The target is the HicA toxin of a toxin-antitoxin system from Thermococcus.

Target sequence: MPMKRDHLVSTLTSKGFQKVTNRDHDWFFFVDPHTGEVYTQIRTKLSRGKKYKTLSDDLLQKIRRQLKFENKKQFTDYIKCTYTHVDHYNSLKQRGLI

Starting nanobody, numbered sequentially along the chain: DVQLVESGGGLVQAGGSLGLSCAASGTIVDFDIMGWYRQAPGKQREMVATSLSEDNTLYADSAKGRFTISRDNAKNTVYLQMNSLKPEDTAVYYCNYILFYDDDSLESYWGQGTQVTVSS

Folding the sequences together gives this model.
């Protein structure tokens, strides 16, 4: 299902990602919940503008893969608040991605 | 090629202050992220402070309230003002600069490090 850009942005910034705005994009980088370290290898960007107010399913799957969520269910659980910032940190650590 | 040169390290008494700077040389570009990390003997490198933009900064809990990161984009220089220093702040301090490209790639640059020693 498509999702509003502002909903994803709110979820990311409240649950472990730091937003960095440059030129035409908002960048999002994963932040260590224990130390505050910025892991730039775990990142995505969102374009700005009127045509990007709603994110397609295809774009959401691209974002999920870039943020290293393992599958669609895990990403959905993250959006619904059942999968936490710390949960994602633990997953990334166990997988050697950070 | 970009080279980062830290300066300002040294020996200081507990409770004292020290200012670090890190300047980029070589091919000059506008960097997106500038930050400070440190590594004490026998420990892993840890983030101290990160300037995500001129008005967006992150601090490690150990640095909050004592350290201030700032940047001068015109000089491609990042600063770390360290106040109320403690012996546990003793470490080699490294600056890190990051540039993002339109194709989602990035380049990350590290300085050689500067020693900060805080005596009790």
């Amino acid at each position: 299902m498509p999702m509003k850009r502002d909903h994803l942005v709110s979820t990311l910034t409240s649950k472990g990602f730091q937003k960095v705005t440059n030129r035409d994009h908002d960048w999002f980088f994963f932040v260590d919940p224990h130390t505050g370290e910025v892991y730039t290898q775990i990142r995505t960007k969102l374009s700005r503008g009127k045509k990007y107010k709603t994110l397609s399913d295809d774009l959401l799957q691209k974002i999920r893969r870039q943020l290293k969520f393992e599958n669609k269910k895990q990403f959905t659980d993250y959006i619904k608040c059942t999968y936490t910032h710390v949960d994602h940190y633990n997953s990334l650590k166990q997988r050697g991605l950070i | 090629d970009v080279q980062l040169v830290e300066s300002g390290g040294g020996l200081v008494q507990a409770g004292g202050s020290l200012g670090l700077s890190c300047a980029a040389s070589g091919t000059i570009v506008d960097f997106d992220i500038m930050g400070w990390y440190r590594q004490a003997p026998g420990k892993q490198r840890e983030m101290v402070a990160t300037s995500l933009s001129e008005d967006n900064t992150l601090y490690a809990d150990s640095a909050k309230g004592r350290f201030t990161i700032s940047r001068d984009n015109a000089k491609n220089t990042v600063y770390l003002q360290m106040n109320s220093l403690k012996p546990e702040d003793t470490a080699v301090y490294y600056c890190n600069y990051i540039l993002f490209y339109d194709d989602d790639s990035l380049e990350s640059y590290w300085g050689q490090g500067t020693q900060v020693t805080v005596s009790s």

Every structure and binding outcome here is a model's prediction, and none has been measured in an assay.

The first candidate, F100W, is predicted to weaken binding sharply. In the starting nanobody, F100 in CDR3 rests against the target's W27 and F29, two aromatic residues on its β-strands. With tryptophan there, the model cannot settle on a placement for the binder. The larger indole may simply need more room than this patch offers. The starting design remains the parent.

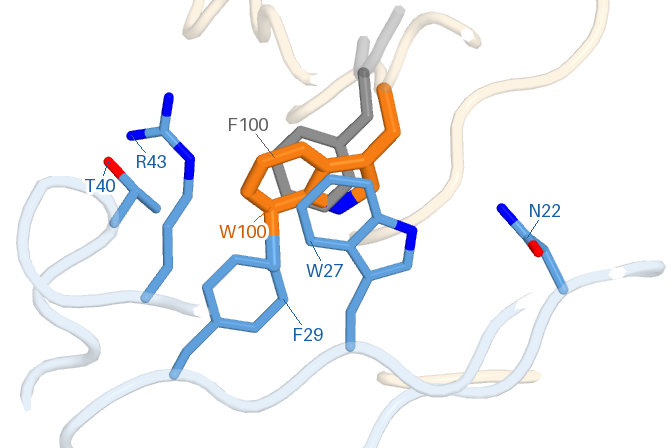
F100W is shown near target N22, W27, F29, T40 and R43, with the old side chain gray, the new one orange and target residues blue. The close-ups each come from a single predicted structure, whose polar contacts are dashed; only those that persist from model to model count as bonds in the text.

With L58I + D104E in place, the binder is expected to hold the target much more loosely. In the parent, L58 in CDR2 touches target Q18. D104 in CDR3 lies against target W27 and K45, forms a salt bridge with that lysine, and hydrogen-bonds through its backbone to target R43. Both swaps look conservative, yet no reliable complex emerges. This candidate alone cannot tell us which is responsible, and neither is kept.

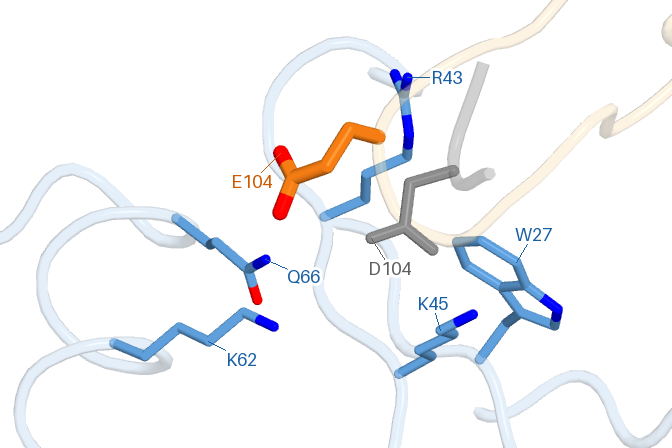
D104E is laid onto the parent's pose beside target W27, R43, K45, K62 and Q66.

N56V seems to leave predicted affinity about where it was. N56 in CDR2 hydrogen-bonds to target Q18 and the backbone of K19, whereas valine makes nonpolar contact with Q18 and V20. Nearby, binder M47 trades target G36 for V38, T50 also reaches V38, and L52 meets target F29. The added packing plausibly offsets the lost hydrogen bonds. The parent is unchanged.

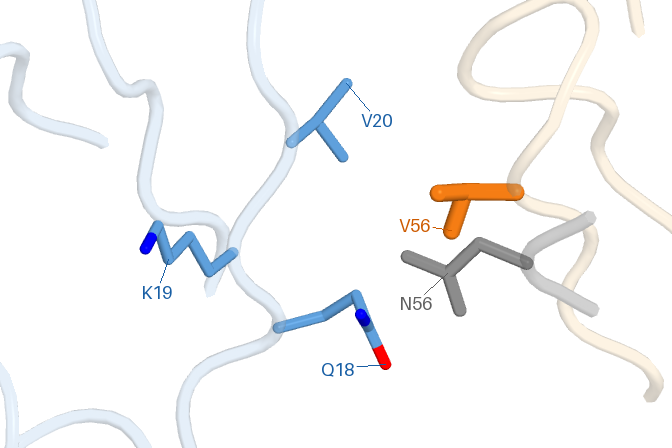
N56V is shown with target Q18, K19 and V20.

D32T + N56L has no real effect on computed binding. D32 in CDR1 loses its hydrogen bond to target N22, and the threonine finds no lasting partner. L56 gives up the asparagine's hydrogen bonds and just leans on target Q18, which binder L58 no longer touches. Meanwhile, binder F31 settles against target V20, W27 and F29. These polar contacts look dispensable, at least when packing elsewhere can compensate. The swaps are not carried forward.

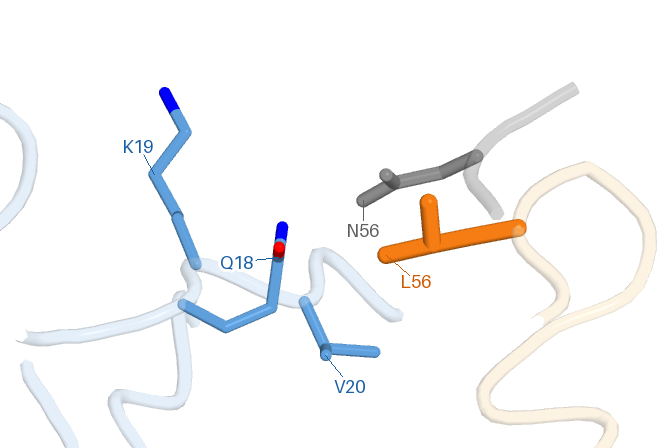
N56L is shown with target Q18, K19 and V20.

Once L106Q is introduced, the binder is predicted to grip the target more tightly. L106 in CDR3 only rests against target R43. Glutamine hydrogen-bonds to target T40, R43 and the backbone of Q41, and also fits against T40 and Q41. An amide can both donate and accept hydrogen bonds, which probably suits this polar stretch better than a hydrocarbon does.

The surroundings adjust too. Binder I33 moves from target F29 to T40, T50 gains target V38, and L52 gains F29, while D102 loses a backbone hydrogen bond to target K45 and D104 stops resting against that lysine. This candidate becomes the parent.

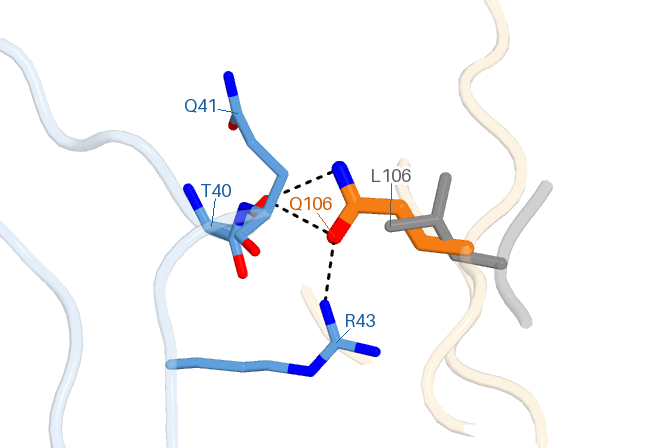
L106Q is shown with target T40, Q41 and R43, with the old binder laid onto the new pose.

D30E seems to cut affinity substantially in the model. Neither aspartate nor glutamate at this CDR1 position holds a steady contact with the target, so direct contacts don't explain it. Binder I33 regains target F29, but in CDR2, T50, L52 and N56 lose touch with target V38, F29 and V20, respectively. An indirect effect on how the loops sit is possible. The parent keeps D30.

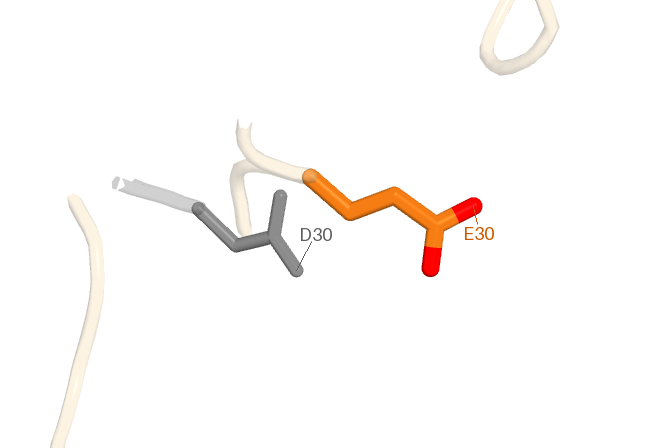
D30E is shown with no target residue close enough to be drawn.

D104P greatly weakens predicted binding. In the current parent, D104 hydrogen-bonds to target Q66, on a helix, and through its backbone to target R43. With proline, the model finds no convincing arrangement of the two proteins. Proline has no backbone NH or polar side chain, and it restricts the shape of a loop, so it could disrupt both interactions. It is discarded.

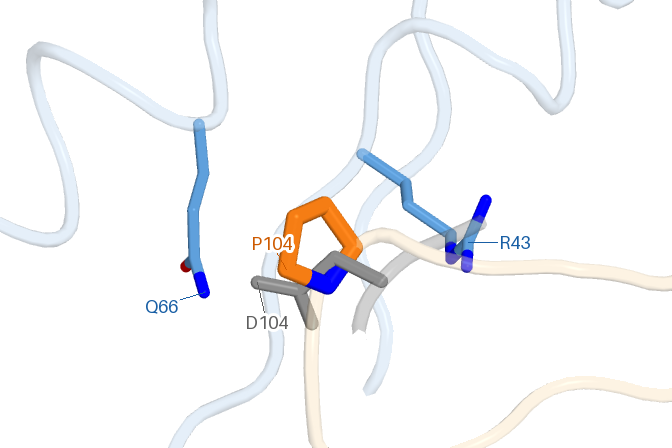
D104P is shown with target R43 and Q66.

With T50V + F100Y, the binder is expected to bind far more loosely. T50 in CDR2 sits against target V38, and F100 now contacts target W27, F29, T40 and R43. The pair removes a hydroxyl at one site and adds one at the other, and the binder's position becomes uncertain. Crowding at 100 would be consistent with the tryptophan result, but T50V could also contribute. Both are dropped.

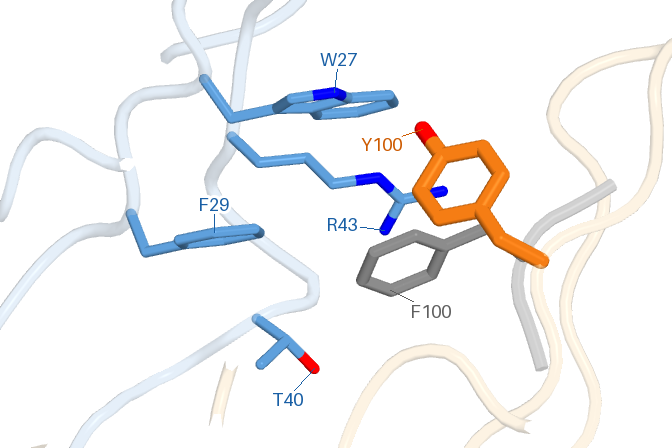
F100Y is laid onto the parent's pose beside target W27, F29, T40 and R43.

L58I on its own seems to enhance predicted affinity. L58 touches target Q18 and V38. Isoleucine keeps both and adds G36, while binder I33 recovers contact with target F29. Branching closer to the backbone may fit this part of the target's loop more snugly. The result also casts suspicion on D104E in the earlier pair, although that was built on a different parent. The new parent carries L58I + L106Q.

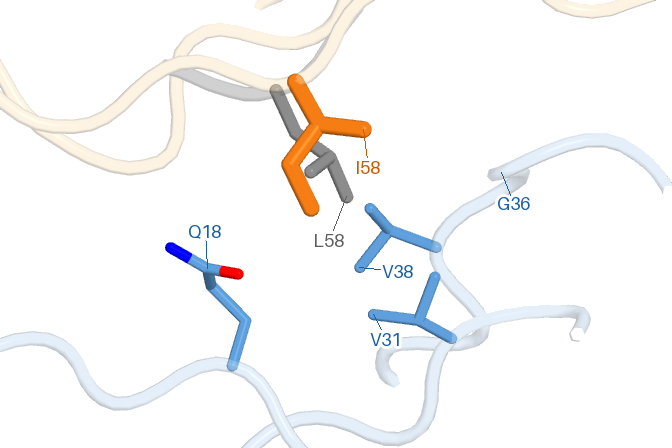
L58I is shown with target Q18, V31, G36 and V38.

F31L weakens computed binding. F31 in CDR1 has no persistent target contact in this parent, whereas leucine nestles against target V20, W27 and F29. Binder D30 also gains hydrogen bonds to target N22, and N56 presses against target Q18. In exchange, I58 leaves target V38, D104 loses its hydrogen bond to target Q66, and S105 loses its backbone bond to target R43. The gains around CDR1 apparently fail to pay for the losses, notably those in CDR3, so F31 stays.

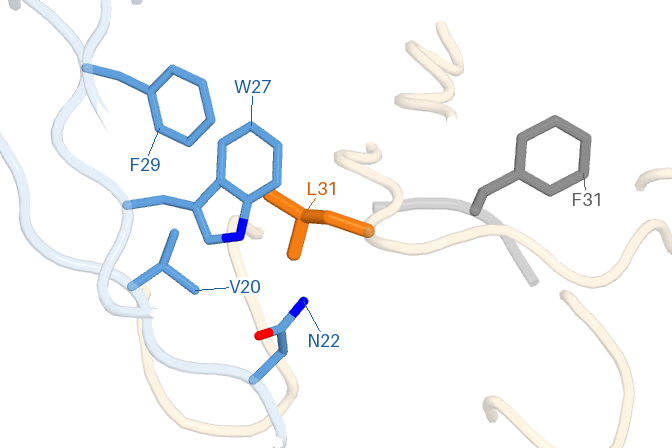
F31L is shown with target V20, N22, W27 and F29, with the old binder laid onto the new pose.

Given I33T + F100D, the binder is predicted to hold on much more weakly. In the parent, I33 in CDR1 covers target F29 and T40, and F100 covers those along with W27 and R43. The candidate docks differently, with T33 hydrogen-bonding to target R43 and D100 forming a salt bridge to it. Making both residues polar removes their cover from the aromatic patch, which likely costs more than the salt bridge returns. The blame can't be divided, and the parent stands.

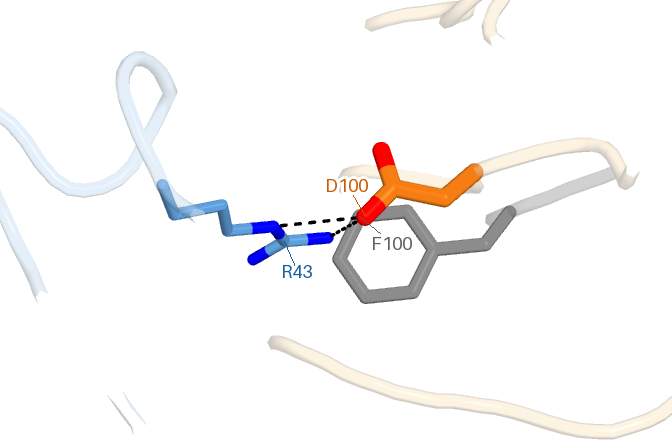
F100D is shown with target R43, with the old binder laid onto the new pose.

Q106M seems to diminish modelled affinity severely. Methionine is similar in size to glutamine, but it loses the hydrogen bonds to target T40 and R43 and merely lies against R43, as leucine did. Farther away, binder M47 loses target G36, and T50 and L52 both lose target V38. This supports the idea that the amide matters more than the length of the side chain. Q106 is retained.

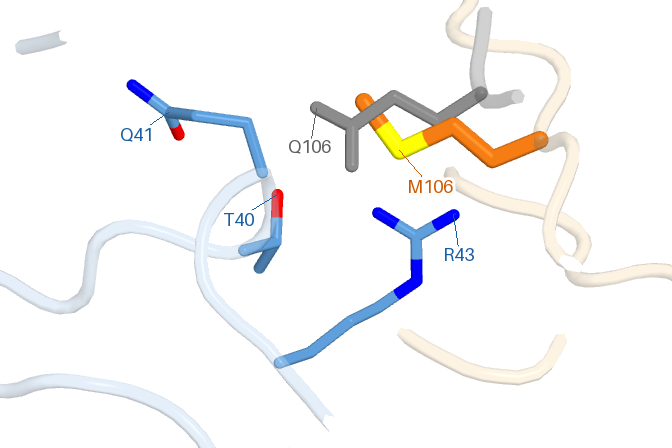
Q106M is shown with target T40, Q41 and R43.

D104L + Q106L is predicted to weaken binding by a wide margin. L104 keeps the backbone bond to target R43 and spreads across W27, R43, T44, K45 and Q66, but cannot hydrogen-bond to Q66. L106 goes back to touching only R43. Binder D32 and D102 regain hydrogen bonds to target N22 and K45, while T50 and L52 slip off target V38 and L52 also leaves F29.

Undoing the helpful glutamine probably accounts for some of the drop, so L104 can't be judged separately, except that its broad contact doesn't rescue the pair. Neither swap is kept.

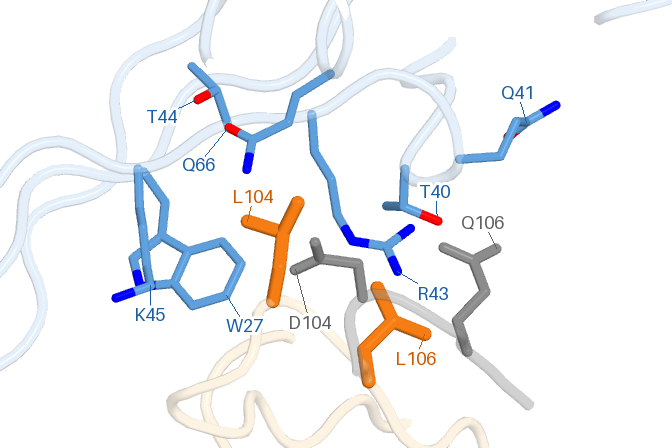
D104L + Q106L is shown with target W27, T40, Q41, R43, T44, K45 and Q66.

With I33R + S105L, the expected hold on the target is far looser. The parent's I33 lies on target F29 and T40, and S105 in CDR3 makes a backbone hydrogen bond to target R43. The candidate yields no trustworthy docking. Arginine would bring a long, charged side chain to a spot suited to nonpolar contact, and leucine might disturb the loop beside R43. Either is plausible, and the parent carries on.

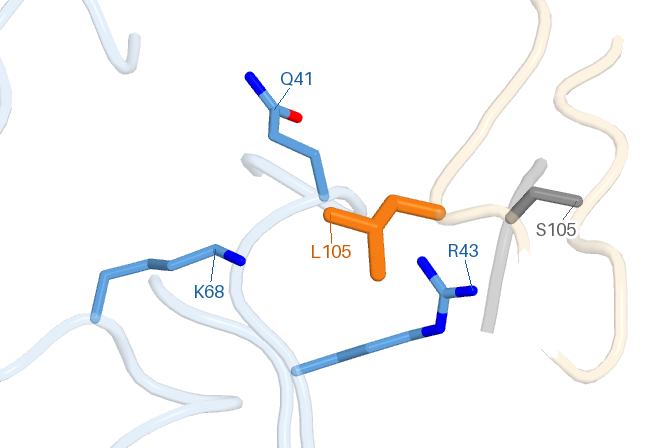
S105L is laid onto the parent's pose beside target Q41, R43 and K68.

L52V seems to reduce predicted affinity heavily. L52 in CDR2 spans target Q18, V20, F29 and V38. With valine, the binder takes up a different orientation, in which V52 meets target W27 and F29. Valine is still hydrophobic, but it may lack the reach to bridge the surface that leucine covers. L52 remains in the parent.

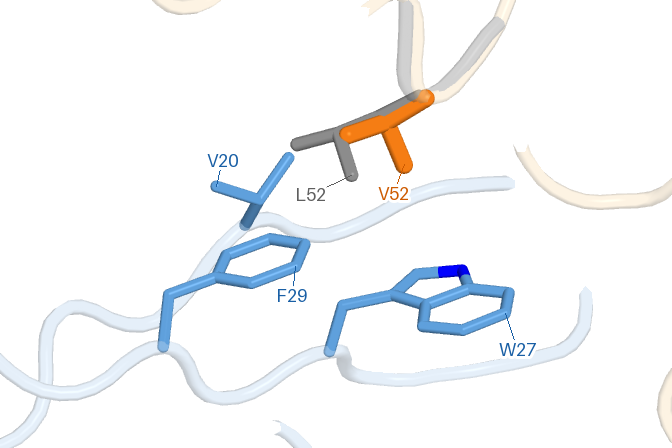
L52V is shown with target V20, W27 and F29, with the old binder laid onto the new pose.

Q106R strongly weakens computed binding. Arginine still hydrogen-bonds to target T40 and touches Q41, but the bond to R43 is gone. That makes chemical sense, since arginine's side chain cannot accept a hydrogen bond from another arginine and the like charges repel. Binder M47, T50 and F100 also lose target G36, V38 and T40, respectively. Being polar is apparently not enough here, and the glutamine stays.

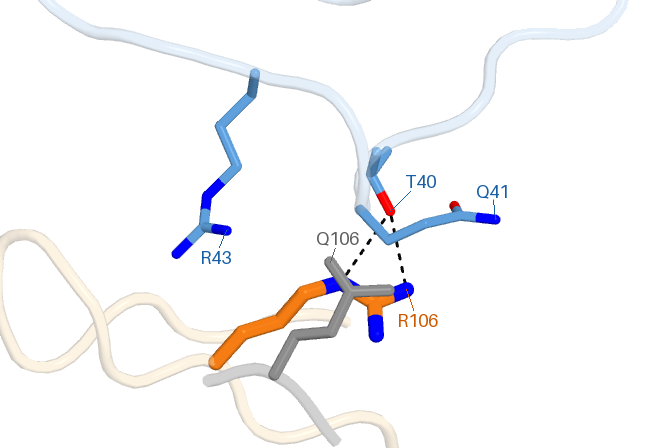
Q106R is shown with target T40, Q41 and R43.

Once I98V + F100V is made, the binder is predicted to bind more tightly. In CDR3, V98 touches target T40 just as I98 did. V100 gives up T40 but keeps target W27, F29 and R43. Binder D102 gains a salt bridge with target K45, N56 adds packing against target Q18, and I58 shifts from target V38 to V31.

Smaller hydrophobic side chains may let CDR3 seat more comfortably, which would fit the poor showing of the candidates with larger rings at 100. Neither valine is tested alone, so the credit belongs to the pair, and both join the parent.

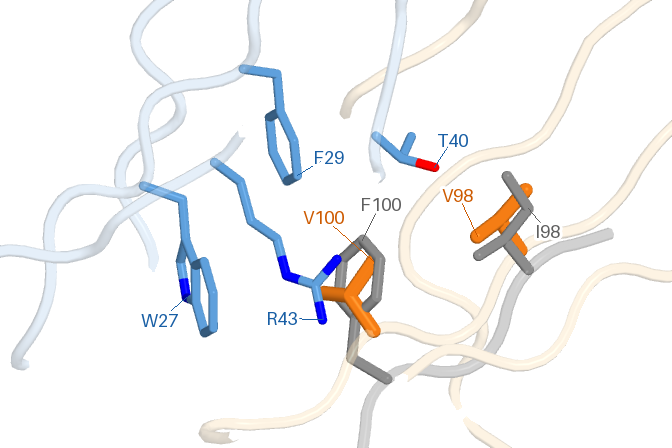
I98V + F100V is shown with target W27, F29, T40 and R43.

L52W + Y101W seems to lower modelled affinity drastically. L52 is the contact spanning target Q18, V20, F29 and V38, and Y101 in CDR3 hydrogen-bonds through its backbone to target R43. With both tryptophans present, the model cannot place the binder with any certainty. Excess bulk at 52 is a reasonable guess, but an effect of W101 on the loop can't be excluded. The parent is left as it is.

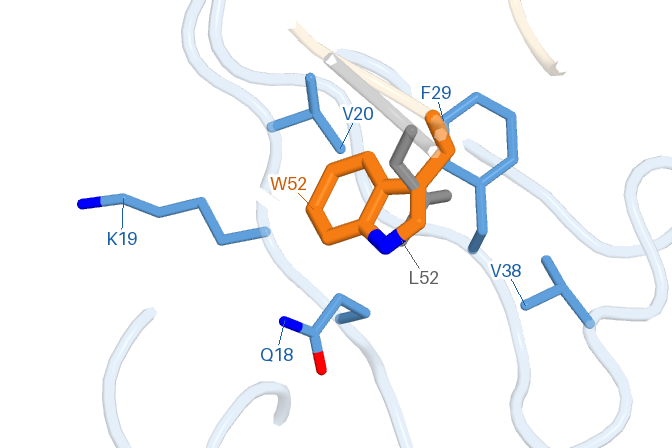
L52W is laid onto the parent's pose beside target Q18, K19, V20, F29 and V38.

D102N + D103Q has essentially no effect on predicted binding. At 102 in CDR3, the contact and salt bridge with target K45 give way to a backbone hydrogen bond to target R43. Q103 keeps the backbone bond to R43 that D103 made and adds contact with target K45 and Q66. Binder Q106 shifts its packing from target Q41 to R43. The two negative charges therefore appear replaceable, perhaps because the backbone does much of the work here. The parent is kept.

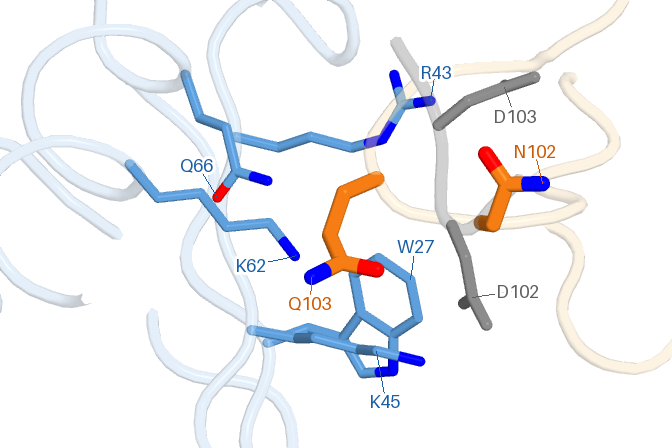
D102N + D103Q is shown with target W27, R43, K45, K62 and Q66.

The best design overall carries L58I + I98V + F100V + L106Q. It is predicted to bind far better than the starting nanobody, and the model is confident about its interface.

Final sequence: DVQLVESGGGLVQAGGSLGLSCAASGTIVDFDIMGWYRQAPGKQREMVATSLSEDNTIYADSAKGRFTISRDNAKNTVYLQMNSLKPEDTAVYYCNYVLVYDDDSQESYWGQGTQVTVSS

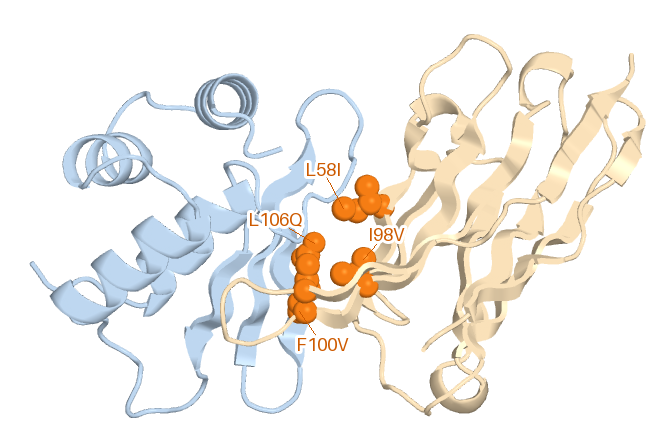
The final complex is shown with the target pale blue, the binder pale orange, and the side chains that differ from the start as orange spheres.

For this target, the predictions favor medium or small hydrophobic side chains over the surface formed by its V20, W27, F29 and V38. On the binder, that means leucine at 52, isoleucine at 33, and valine at 100 paired with valine at 98. Isoleucine is preferred at 58, beside target Q18, V31 and G36. Binder T50 and the framework residues Y37 and M47 complete the contact with the target's loop from G36 to V38.

Around target T40, Q41 and R43, the predictions favor hydrogen bonding. Glutamine at binder position 106 does better than leucine, methionine or arginine, and the backbones of binder Y101, D103 and S105 all engage R43. D104 is best left alone, since every candidate that changes it fares much worse, although only proline is tested by itself. There is more freedom at binder positions 32, 56, 102 and 103.

The modelled results argue against larger rings at 100, shortening L52, and the tested combinations that put bulk at 52 or polar and charged residues at 33 and 100. They also warn against assuming that a residue without steady contacts is free to change, as D30E and F31L show, or that extra contact in one loop is worth loosening another.